The starting design is a nanobody (VHH) modelled against the 12kD storage protein of Colocasia esculenta, sitting with all three CDR loops and part of its framework on the target. The structures and binding effects described here are inferred by computation, not observed in experiments.

Target sequence: NIPFTNNLLFSGQVLYGDGRLTAKNHQLVMQGDCNLVLYGGKYGWQSNTHGNGEHCFLRLNHKGELIIKDDDFKTIWSSSSSSKQGDYVLILRDDGFAVIYGPAIWETSPQ

Starting nanobody: QVQLVESGGGLVQPGRSLRLSCAASGYDFSYYYMAWYRQAPGKQRELVASIASDGSTKYADSVKGRFTISRDNGKNTVYLQMNSLKPEDTAVYYCNVVGSDYWGQGTQVTVSS

Numbering runs sequentially along each chain, not by an antibody scheme. CDR1 gathers around the target's Tyr16, and CDR2 faces its His55 and Asp71. CDR3 reaches the target's Tyr16, Phe57 and Arg59, while the framework leans on the target loop running from Asp71 to Phe73. Each variant makes replacements in the working design, the best nanobody so far.

## Variant 1: Gly99Leu

Gly99, in CDR3, hydrogen-bonds through its backbone to the target's Arg59. With leucine here, predicted binding is much weaker. No reliable pose emerges, so one can only infer that the loop needs glycine's small size or backbone freedom.

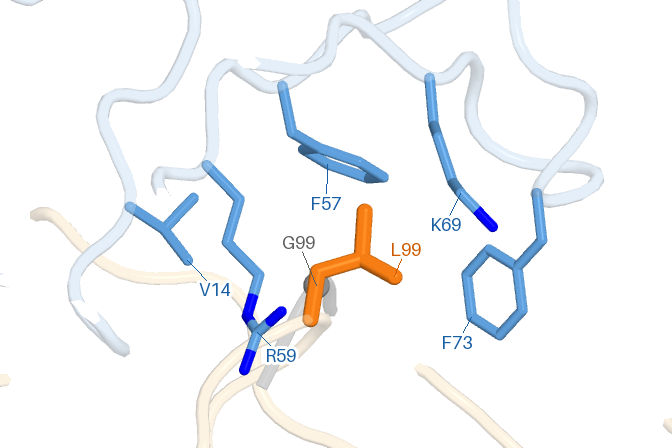
Gly99Leu near target Val14, Phe57 and Arg59, with the old residue in gray, the new in orange and the target's in blue. Each close-up shows one of several predicted models, with close polar atoms joined by dashes; the text goes by what most predictions agree on, which may be fewer bonds.

## Variant 2: Tyr33Ile/Ser56Gly

Tyr33 of CDR1 lies against the target's Tyr16 and His55 and hydrogen-bonds to its Gly17 backbone; Ser56 of CDR2 bonds to the same histidine. The pair underperforms in silico. The nanobody cannot be placed with confidence, and either replacement could be responsible.

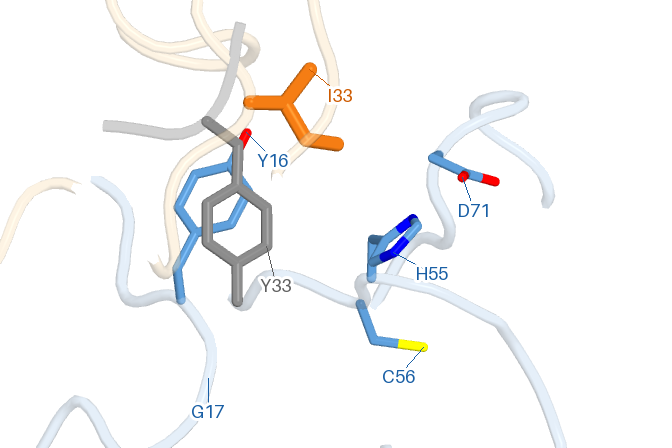
Tyr33Ile beside target Tyr16, Gly17 and His55.

## Variant 3: Tyr31Trp/Val98Gly

In CDR1, Tyr31 rests on the target's Tyr16 and hydrogen-bonds to its backbone. In CDR3, Val98 makes a main-chain bond to that tyrosine and touches target Phe57 and Asp71. Predicted affinity decreases sharply, with no dependable pose. Losing the hydroxyl, loosening CDR3, or both may explain it.

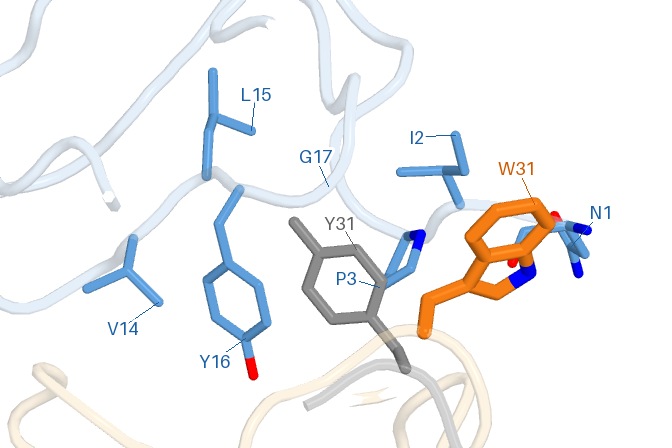
Tyr31Trp with target Ile2, Tyr16 and Gly17.

## Variant 4: Gly99Met

Methionine, unbranched and flexible, replaces the glycine whose backbone meets target Arg59. This is predicted to be strongly deleterious. The model again finds no convincing arrangement, suggesting that leucine's branching was not the main trouble.

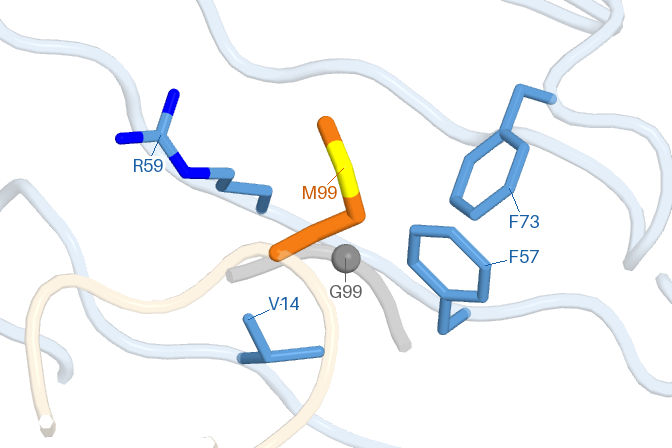
Gly99Met among target Val14, Phe57, Arg59 and Phe73.

## Variant 5: Gly99Leu/Asp101Gly

Both CDR3 residues engage the target's Arg59, Gly99 by its backbone and Asp101 by a salt bridge. The variant is predicted to bind far more weakly, and its placement is uncertain. A new glycine nearby apparently cannot compensate for Leu99, though the cost of removing the charge is not isolated.

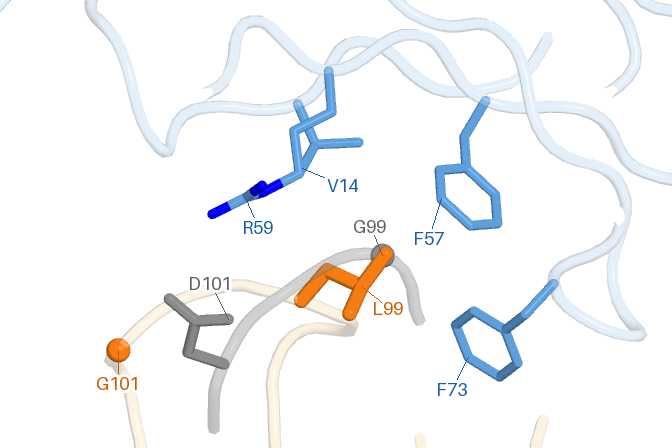
Gly99Leu/Asp101Gly near target Phe57 and Arg59.

## Variant 6: Ile51Pro/Ser56Gly

In CDR2, Ile51 only grazes the target's His55, while Ser56 hydrogen-bonds to it. This combination underperforms badly in silico and yields no trustworthy pose. Proline may distort the strand entering the loop, and glycine removes a bonding hydroxyl.

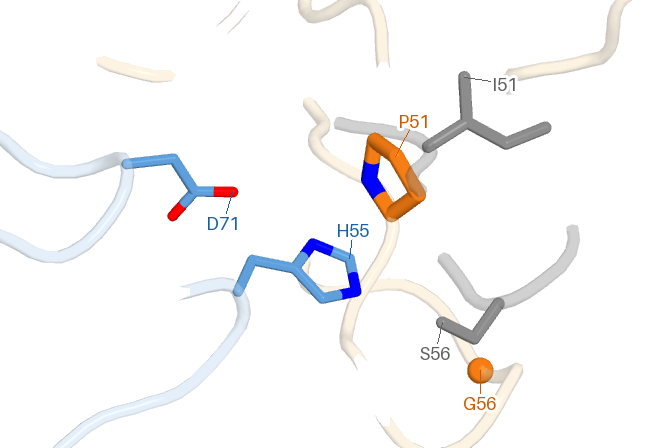
Ile51Pro/Ser56Gly laid onto the earlier design's pose, with target His55 and Asp71.

## Variant 7: Tyr31Gln/Val98Glu

Tyr31 and Val98 both hydrogen-bond to target Tyr16, and the valine also meets target Phe57 and Asp71. With these polar replacements, predicted binding is weaker. The nanobody adopts a different pose: Gln31's backbone bonds to target Arg59, and Glu98 forms a salt bridge with that arginine, lies against target Phe57 and Phe73, and makes a backbone bond to target Lys69. These contacts seemingly do not repay those surrendered.

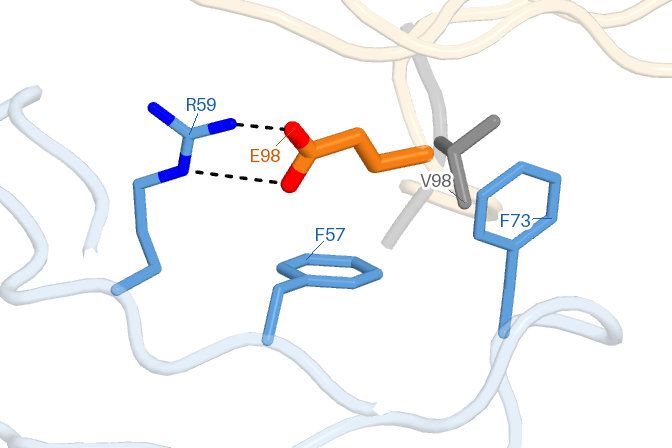
Val98Glu with target Phe57, Arg59 and Phe73, the old binder laid onto the new pose.

## Variant 8: Tyr32Phe

Tyr32, in CDR1, sits against the target's Val14 and Tyr16. Removing its hydroxyl is predicted to be beneficial, and this becomes the working design. Phe32 retains the contact with target Tyr16 as the pose shifts. Tyr31 now reaches target Gly19, Asp54 hydrogen-bonds to target His55, and Val97 meets target Tyr16, while framework Tyr37 and Leu47 give up contacts with the target's Asp71 to Phe73 loop. The gain may come from this reseating.

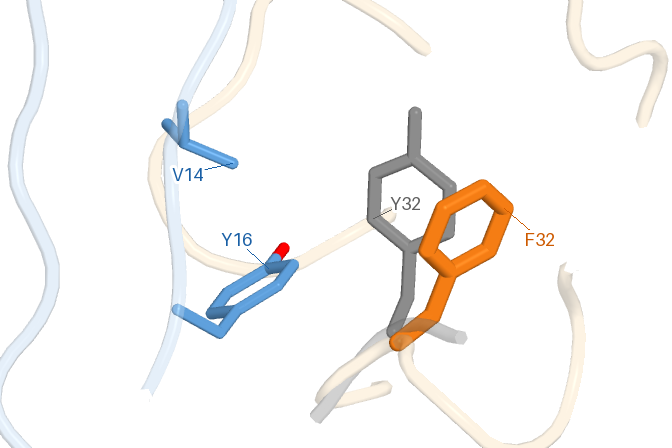
Tyr32Phe beside target Val14 and Tyr16.

## Variant 9: Tyr31Leu/Ser56Thr

Tyr31 now covers target Tyr16 and Gly19 and keeps its hydrogen bond, whereas Ser56 just brushes target His55. Predicted affinity decreases greatly. Leu31 contacts target Ile2 instead, and Thr56 remains marginal. The pose shifts, restoring some framework contacts but losing the Asp54 and Val97 gains and Lys58's salt bridge to target Asp72. Loss of the tyrosine is the likelier cause, though it is not isolated here.

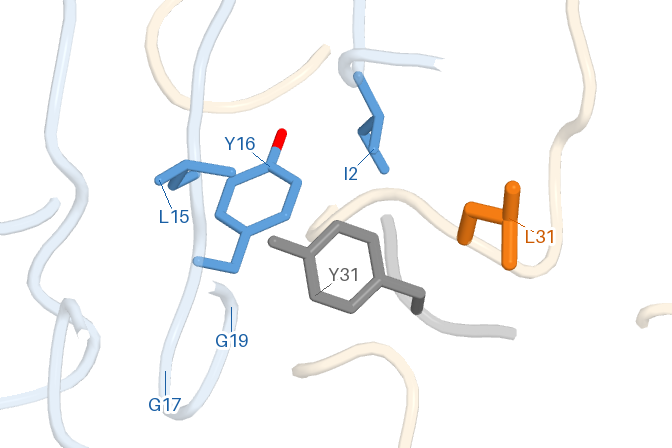
Tyr31Leu with target Ile2, Tyr16 and Gly19.

## Variant 10: Tyr33Glu/Ala52Thr

Tyr33 spans the target's Tyr16, Gly17 and His55, and Ala52 of CDR2 touches the same histidine. Predicted binding is far weaker, and no pose is well defined. Exchanging a ring for a carboxylate not far from target Asp71 could be costly, but the threonine may contribute.

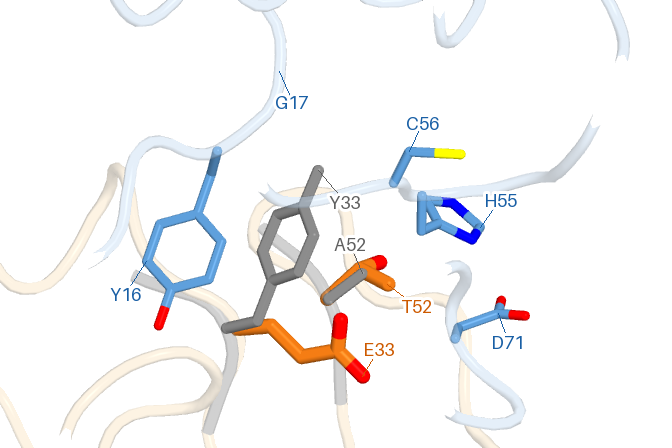
Tyr33Glu/Ala52Thr laid onto the earlier design's pose, with target Tyr16, His55 and Asp71.

## Variant 11: Tyr33Trp/Val98Phe

Tyr33 lies on target Tyr16 and His55, and Val98 now on target Phe57 and Phe73. Enlarging both gives a variant that outperforms the working design in silico and takes its place. Trp33 keeps that packing and adds target Phe57, trading the bond to target Gly17 for a backbone bond to target Tyr16. Phe98 preserves valine's contacts and adds target Asp71. The larger rings probably fill this aromatic patch better, although Ala52 and Val97 lose their contacts.

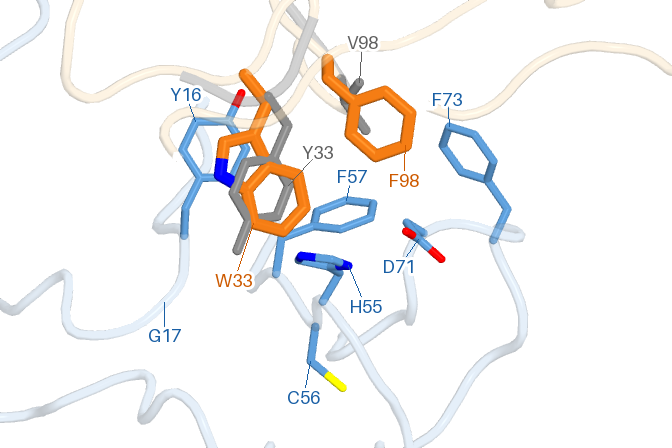
Tyr33Trp/Val98Phe among target Tyr16, His55, Phe57 and Phe73.

## Variant 12: Tyr31Phe

This removes only the hydroxyl through which Tyr31 bonds to the target's Tyr16 backbone. The variant is predicted to bind more weakly. Phe31 leaves target Tyr16 and Gly19 for target Asn1, suggesting that the hydrogen bond holds the ring in place.

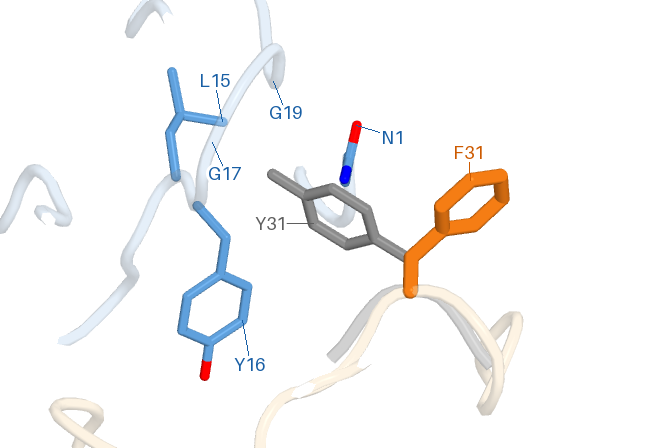
Tyr31Phe near target Asn1, Tyr16 and Gly19.

## Variant 13: Tyr27Ser/Ala52Phe

Tyr27 of CDR1 touches the target's Ile2, while Ala52 no longer has a consistent partner. Predicted affinity increases, and both replacements are carried forward. Ser27 makes no lasting contact, but Phe52 lies against target His55 and Asp71. Trp33 also gains target Cys56, and Val97 regains target Tyr16. Filling space beside the histidine is a plausible explanation, though the serine's share is unknown.

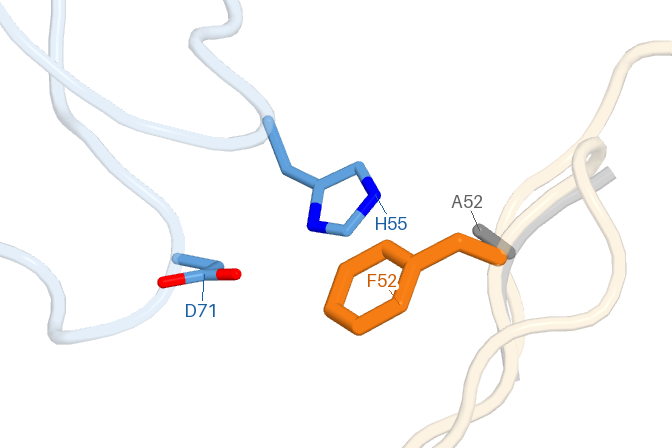
Ala52Phe beside target His55 and Asp71.

## Variant 14: Phe52Leu/Tyr102Phe

Phe52 covers target His55 and Asp71, and Tyr102 of CDR3 both touches and hydrogen-bonds to target Gln13. The pair is predicted to be neutral, so the working design stays. Both new side chains keep the packing, while the hydrogen bonds from Tyr102 and Ser56 disappear. Unless opposing effects cancel, those bonds matter little and position 52 need not be aromatic.

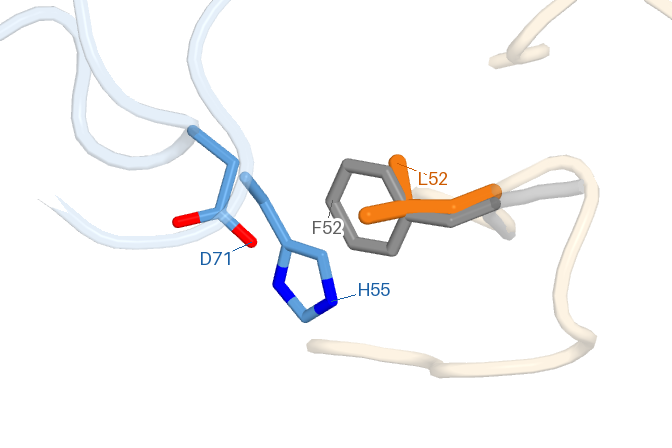
Phe52Leu with target His55 and Asp71.

## Variant 15: Phe98Val

Phe98, whose ring meets target Phe57, Asp71 and Phe73, reverts to valine. The reversion underperforms in silico. The backbone bond to target Tyr16 survives but the packing does not, which supports a contribution from the ring itself in this setting.

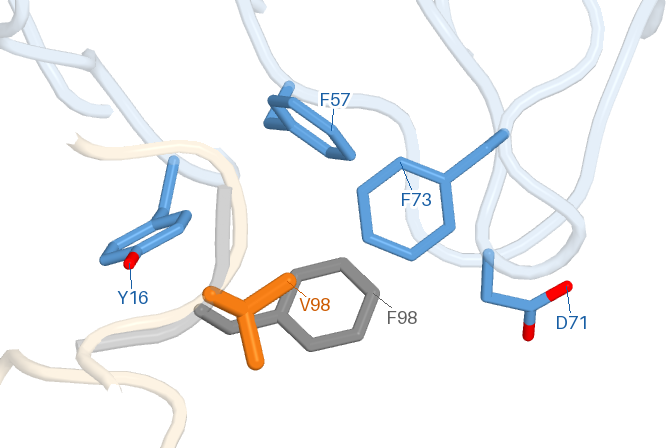
Phe98Val among target Tyr16, Phe57, Asp71 and Phe73.

## Variant 16: Trp33Leu

Trp33 stretches across the target's Tyr16, His55, Cys56 and Phe57. Leucine is predicted to be highly deleterious. It reaches only the tyrosine and histidine, and both Tyr31 and Phe98 lose their hydrogen bonds to target Tyr16. The broad indole thus seems to seat its neighbours too.

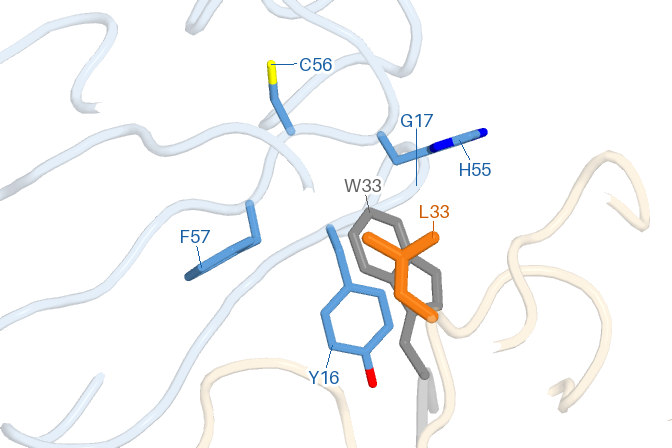
Trp33Leu beside target Tyr16, His55, Cys56 and Phe57.

## Variant 17: Phe52Ile/Phe98Gly

Both rings touch target Asp71, with Phe52 also on target His55 and Phe98 on target Phe57 and Phe73. Replacing them makes predicted binding much weaker. Ile52 keeps only the histidine, and Gly98 only the backbone bond to target Tyr16. Trp33 trades target Cys56 for Asp71, and Ser56 loses its hydrogen bond. Lost packing at position 98 probably contributes, given the valine reversion, but isoleucine may add to the cost.

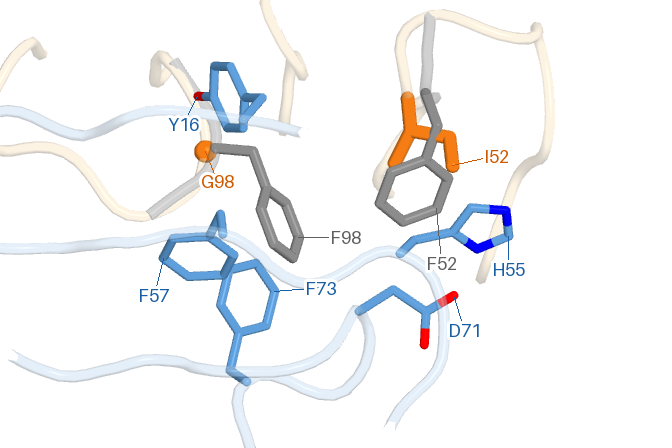
Phe52Ile/Phe98Gly with target His55, Phe57, Asp71 and Phe73.

## The final design and what the target wants

The best design is variant 13, carrying Tyr27Ser/Tyr32Phe/Tyr33Trp/Ala52Phe/Val98Phe. It is predicted to bind far more tightly than the starting nanobody, with a confidently modelled interface.

Final nanobody: QVQLVESGGGLVQPGRSLRLSCAASGSDFSYFWMAWYRQAPGKQRELVASIFSDGSTKYADSVKGRFTISRDNGKNTVYLQMNSLKPEDTAVYYCNVFGSDYWGQGTQVTVSS

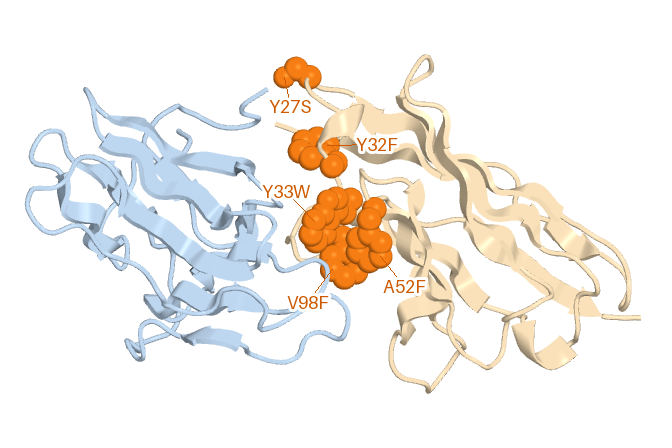
The whole final complex, with the target in pale blue, the binder in pale orange and side chains that differ from the start as orange spheres.

The predictions favor broad aromatic side chains over the target's Tyr16, His55, Phe57 and Phe73, supplied by the binder's Trp33 and Phe98. In the binder they also favor tyrosine at 31 for its hydroxyl, phenylalanine over tyrosine at 32, and a sizeable hydrophobic residue at 52, where leucine appears to serve as well as phenylalanine. Around this core, Lys58 pairs with target Asp71 and Asp72, Asp101 with target Arg59, and Asp54 with target His55, although none is tested alone.

The predictions argue against bulky replacements for Gly99, smaller side chains at 33 or 98, and removal of the Tyr31 hydroxyl. Acidic residues at 33 or 98 and proline at 51 also look unfavorable, though each appears only alongside another replacement.